# Side-chain replacements in a minibinder against a pyridoxamine 5'-phosphate oxidase family protein

The target was a pyridoxamine 5'-phosphate oxidase family protein from Chloroflexota.

Target sequence (possibly a single domain): MKQITRNIDLNAARDLLERVPRACIAFAHDDEPWAQPVALVWHDNRYRVGIPQTADLQPDSGQEVVLLVDEGIYFFDLRAIYIRGHVQPTEAPTNVPSGYTWFELLPLKTVAWDYGTLREVNDER

Starting binder: RNLEEIFREILKRPGGPEILSRIRFLIPQIIFLAERDKKRAIDFLKQFVEESGLPREFLEFIVIQLIAALADDDNDEFLEEIRRLQ

Modelled complex:
Amino acid sequence: MKQITRNIDLNAARDLLERVPRACIAFAHDDEPWAQPVALVWHDNRYRVGIPQTADLQPDSGQEVVLLVDEGIYFFDLRAIYIRGHVQPTEAPTNVPSGYTWFELLPLKTVAWDYGTLREVNDER
Amino acid sequence: RNLEEIFREILKRPGGPEILSRIRFLIPQIIFLAERDKKRAIDFLKQFVEESGLPREFLEFIVIQLIAALADDDNDEFLEEIRRLQ
């Protein structure tokens, strides 16, 4: 049985956390999955997530969330990284735009992948 | 047929930009649900596909993303069900 994987080493996706081409966060509200765009500042291995003050919902302190950062021209680009963790309120990072409420994300799990890395053996059928 | 062509075709449809915007959030929503309630994660994805009328190639792309994202957890049964959607 062939093994198929698109997972990559986290270092191969490090620039996503530095550039932040696109970031969004998912969390529960009333037992429903909510998602929205966010800002991300990743510095000294600390994740600080900015949620627009205009967002309909904010996570609670201590709530578990999934942060997704992806790249490219379109929504389903070649590389992505998710961080599962819990959030707590924090002060805004320096040199960021106004209009956000800031949380620190304490990571529990991080996974990176690249759509272009997978090779399927059965393309020649 | 590549995903760029599929995206362009969807953007031409009424409601197309809304569909593409929703797809951006679908992946983290499914990842979030999968650890908590795998049946809900499957149902959530199925409902999205039915409501949006996505081309099969696009569903395959979403499924591949989810397999990569969740492969190293204890998700084998969930991933088998996701593969059946293709």

All structures were modeled, so every effect on binding is a prediction rather than a measurement.

## Helix 2 and its neighbors

The first variant was F7M+F25N+F32H+R40M. Binder F7 had rested on target Y74 and F76, F25 on target C24 and A35–P37, and F32 on target A26–A28 and V66, while R40 bonded to target D31 and E32. Predicted binding was far weaker than for the parent, here the starting design. No reliable placement emerged, and no single replacement could be blamed.

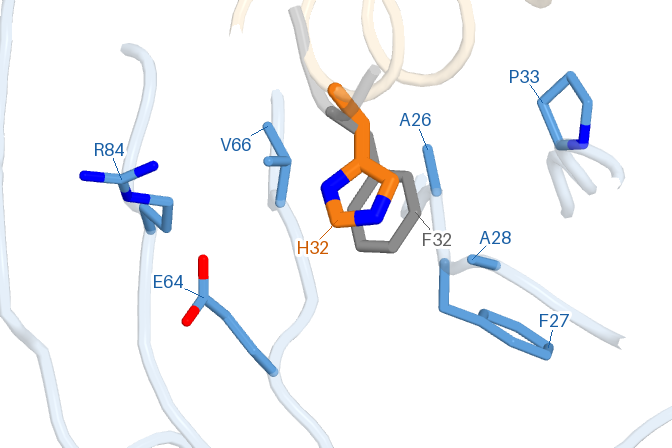
F32H near target A26–A28 and V66, with the old side chain gray, the new one orange and target residues blue. Each close-up shows one of several predicted models, with close polar atoms joined by dashes; only those that persist from model to model count as bonds in the text.

R24Q+F32V altered the same F32 site and an arginine that touched target F75 and hydrogen-bonded to the target's A23 backbone. It scored below the parent. The binder shifted, Q24 met target R22 instead, and V32 kept the former neighbors of F32, perhaps filling the space less well.

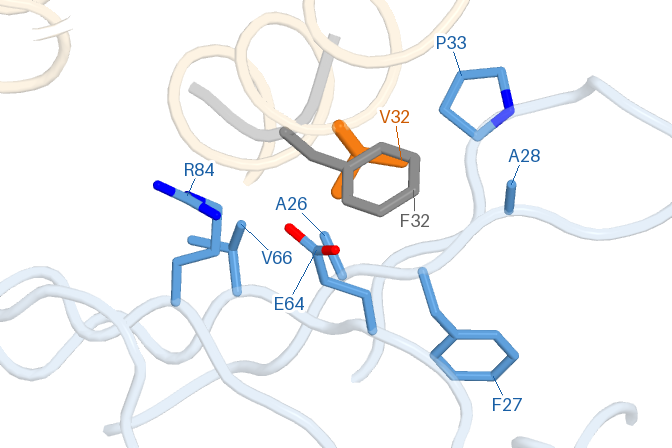
F32V beside target A26–A28 and V66.

In I23N+E35R+F44M+D73E, the original residues had contacted target F76, R84, P33 and K109, respectively, with E35 and D73 forming salt bridges. Predicted binding weakened. In a shifted pose, both bridges were gone and R35 lay against the like-charged target R84.

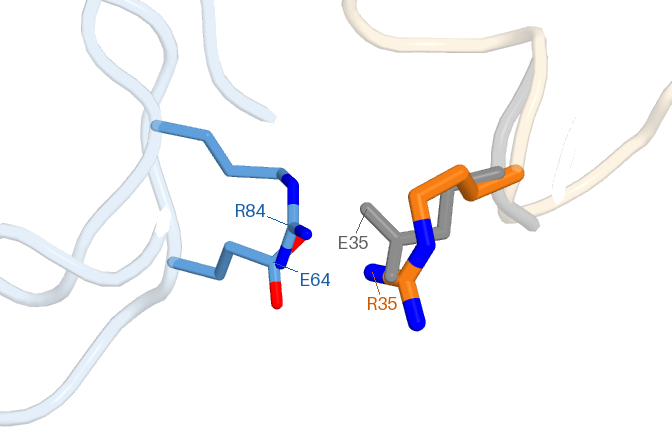
E35R with target E64 and R84.

E35R alone replaced that glutamate, which lay near target E64 as well as R84. This variant scored far below the parent and had no dependable pose. Exchanging attraction to R84 for repulsion was the likely cause, though why the preceding combination suffered less was unclear.

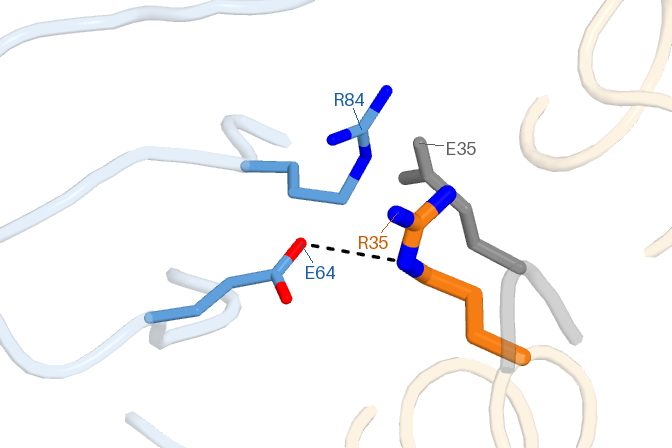
The single replacement E35R near target E64 and R84.

## Helices 1 and 2 along the target's loop and strands

E4L+R36F changed a contact with target Y74 and a salt bridge to target E64. It was predicted to weaken binding greatly, and its position on the target was uncertain. Phenylalanine could not supply the charge pair, but its effect was not isolated.

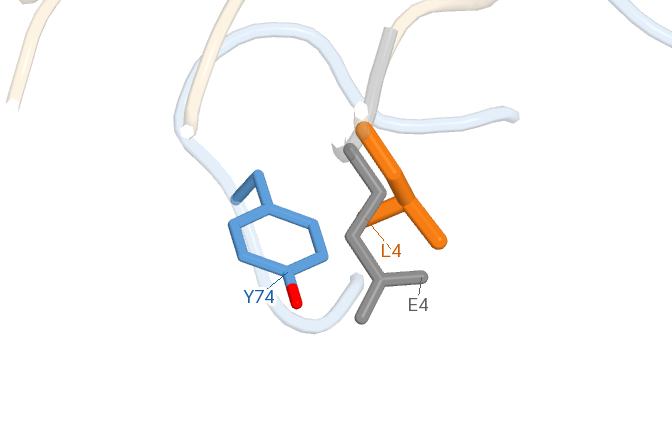
E4L near target Y74, with the variant superimposed on the parent's pose.

F7R+R24Y+I31L+L33Y revisited binder positions 7 and 24, along with I31, which lay against target V66 and Y82, and L33, against target P33. Predicted binding was weaker. R7 made no lasting contact, Y24 met target R22 and C24, and Y33 stayed on P33. L31 lost V66 but gained a backbone hydrogen bond with target R84. Reduced nonpolar contact at positions 7 and 31 may have contributed.

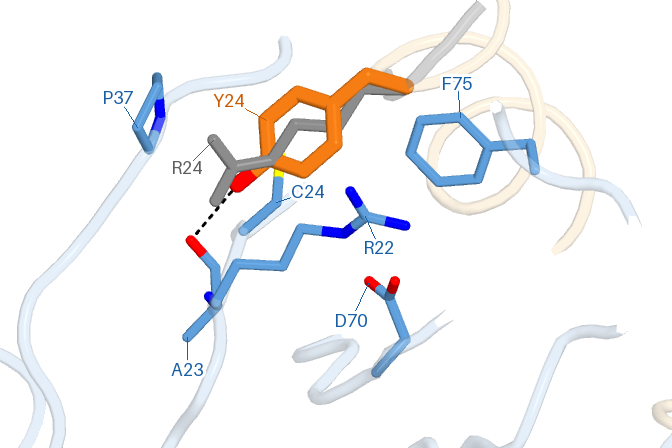
R24Y among target R22, A23, C24 and F75.

I31A shortened the side chain touching target V66 and Y82. The variant scored far below the parent. Alanine retained only Y82, suggesting that this hydrophobic patch needed enough bulk, suitably shaped, to cover V66 too.

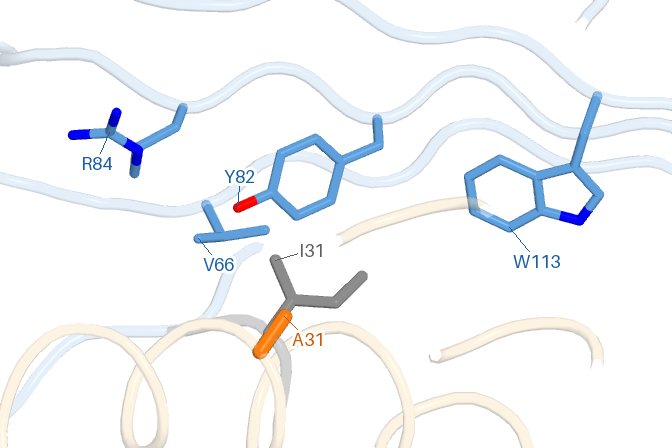
I31A beside target V66 and Y82.

E4Q+L33I replaced residues touching target Y74 and P33, and predicted binding came out weaker. Both contacts survived, offering no local explanation. Elsewhere, binder R40 lost its bridge to target E32, and binder Q65 and A68 disengaged from target W113.

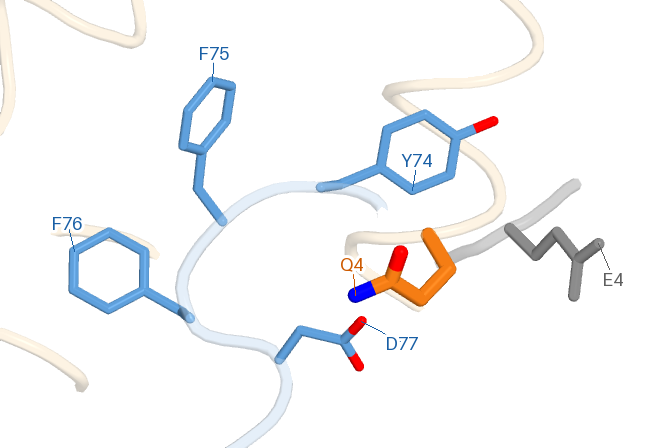
E4Q next to target Y74–D77.

L20F+F25L+F32I+F58L changed the two helix 2 phenylalanines lying on the target's strands, plus L20, which grazed target F75, and F58, which touched target F76. It scored below the parent. The pose moved, L25 lost target Q36 and P37, and I32 slid toward target E64 and V65. Neither F20 nor L58 held a contact. Aliphatic side chains may have covered the strands less well than rings.

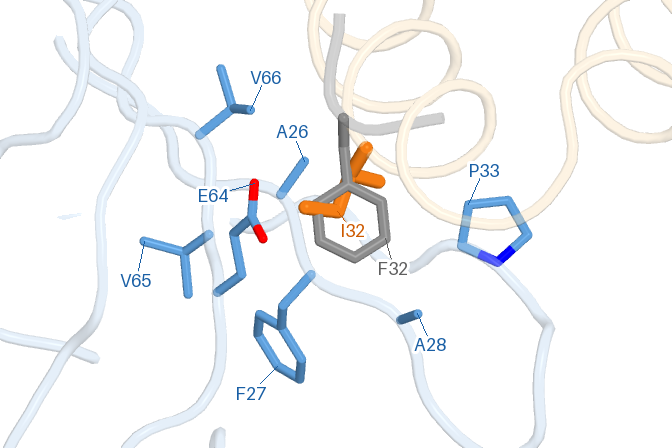
F32I with target A26–A28 and E64–V66.

L11Q+F32Y combined a position lacking stable contact with the ring on target A26–A28 and V66. Predicted binding was stronger, and this variant became the parent. Y32 preserved those contacts, while Q11 brushed target Y74. A large aromatic ring appeared to suit position 32, although credit could not be divided between the replacements.

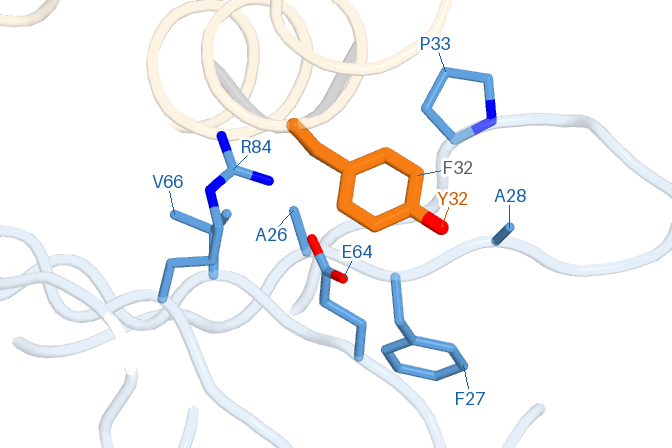
F32Y against target A26–A28 and V66.

P28A replaced a helix 2 proline lying against target C24 and L68. It scored above the parent and was carried forward. Binder A28 kept only L68, but the backbone of binder Y32 gained a hydrogen bond with target R84, and binder D72 paired with target K109. Alanine may have made the helix more regular while still fitting a tight space.

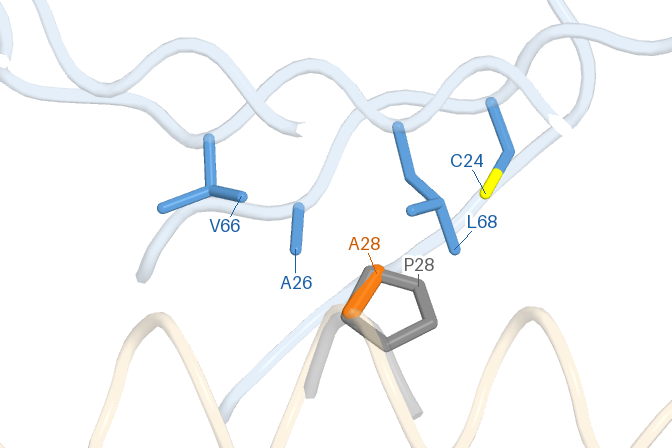
P28A near target C24 and L68.

## Helix 4, the following loop and the helix 2 face

In F44L+F58P+A71G+D72E, binder F44 had touched target P33, F58 no longer had a steady partner, the A71 backbone bonded to target R6, and D72 paired with target K109. The combination was predicted to strengthen binding and became the parent. L44 and G71 only grazed their former partners, and P58 had none. E72 formed a salt bridge with R6, while binder D73 took up K109. Pairing both basic residues plausibly helped, though no replacement was tested alone.

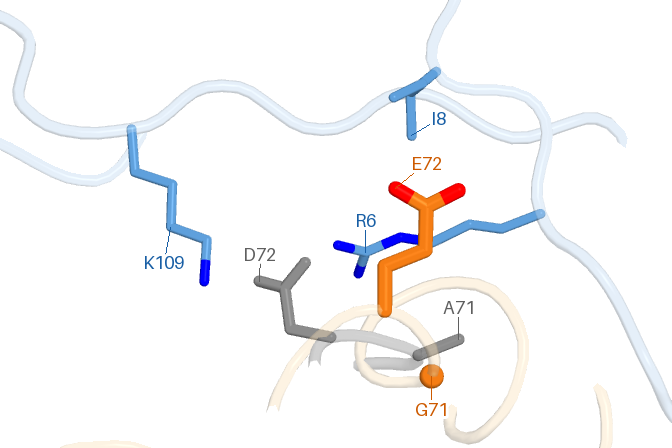
D72E and A71G near target R6 and K109.

L20P+A28I+R40I+E80D involved L20, marginally touching target F75, binder A28 on target L68, R40 bonded to target D31 and E32, and the unengaged E80. Predicted binding was far weaker. I28 pressed against target C24–A26 and V66–L68, the binder shifted, and I40 lost the arginine's bonds. P20 still grazed F75, and D80 stayed unengaged. Crowding at position 28 was one plausible cause, alongside the lost charge pair and a new proline within helix 2.

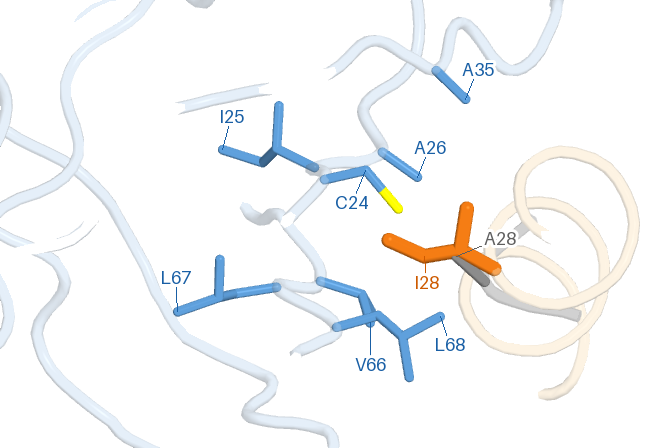
A28I between target C24–A26 and V66–L68.

Q65N shortened a helix 4 glutamine that lay against target Y115 and hydrogen-bonded to target W113 and the D77 backbone. It scored below the parent. Asparagine kept W113 and Y115 but apparently could not reach D77. The bridge from binder D73 to target K109 also disappeared.

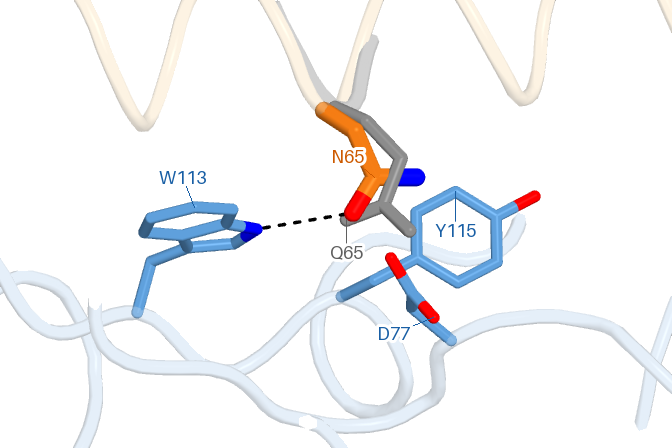
Q65N with target D77, W113 and Y115.

Q65F put a ring in place of the same hydrogen-bonding glutamine and was predicted to weaken binding sharply. F65 touched target L78, A80 and W113 but formed neither hydrogen bond, and binder F7 and F61 lost target F76. The site seemed to need both the length and the amide of glutamine.

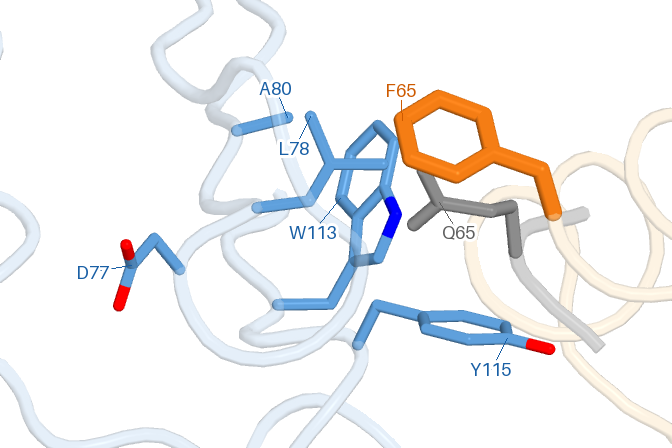
Q65F among target D77, L78, A80, W113 and Y115.

F25N+I27P+A28S+A68G altered the ring on target C24 and A35–P37, a faint and a firmer contact with target L68, and an alanine against target W113. Predicted binding was weaker. In a shifted pose, N25 lost target Q36 and P37, P27 and S28 remained by L68, and G68 scarcely reached W113. Lost nonpolar surface and less stable helices could both have contributed.

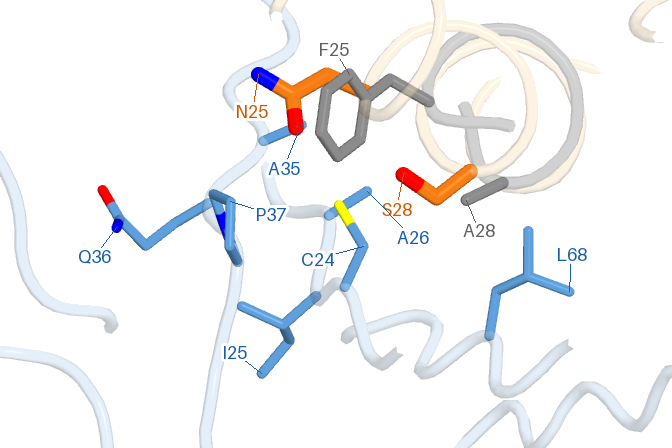
F25N and A28S near target C24, A35–P37 and L68.

## The overall interface

The best design carried L11Q+P28A+F32Y+F44L+F58P+A71G+D72E. It scored far above the starting binder, and its interface was modeled with confidence.

Final binder: RNLEEIFREIQKRPGGPEILSRIRFLIAQIIYLAERDKKRAIDLLKQFVEESGLPREPLEFIVIQLIAALGEDDNDEFLEEIRRLQ

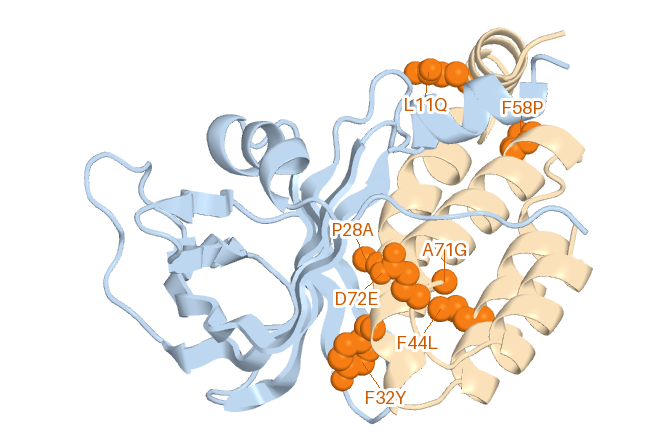
The final complex, with the target pale blue, the binder pale orange and side chains differing from the start as orange spheres.

The predictions favored a largely hydrophobic helix 2 face on the target's strands. Single replacements supported binder I31 against target V66 and Y82, and a small alanine at binder position 28 against target L68. Combined replacements suggested aromatic rings at binder positions 25 and 32, with F7 on target F76, where binder F61 also lay. On helix 4, they favored glutamine at position 65, spanning target D77 and W113.

Complementary charges surrounded this core: binder E35 with target R84 and K109, binder R36 and R40 with target E64 and E32, and binder E72 and D73 with target R6 and K109. Only E35 was tested alone.

The predictions argued against a positive charge at binder position 35, shrinking I31, and either a shorter amide or a ring at position 65. Less directly, they disfavored a bulky branched residue at position 28 and giving up the rings at 25 and 32.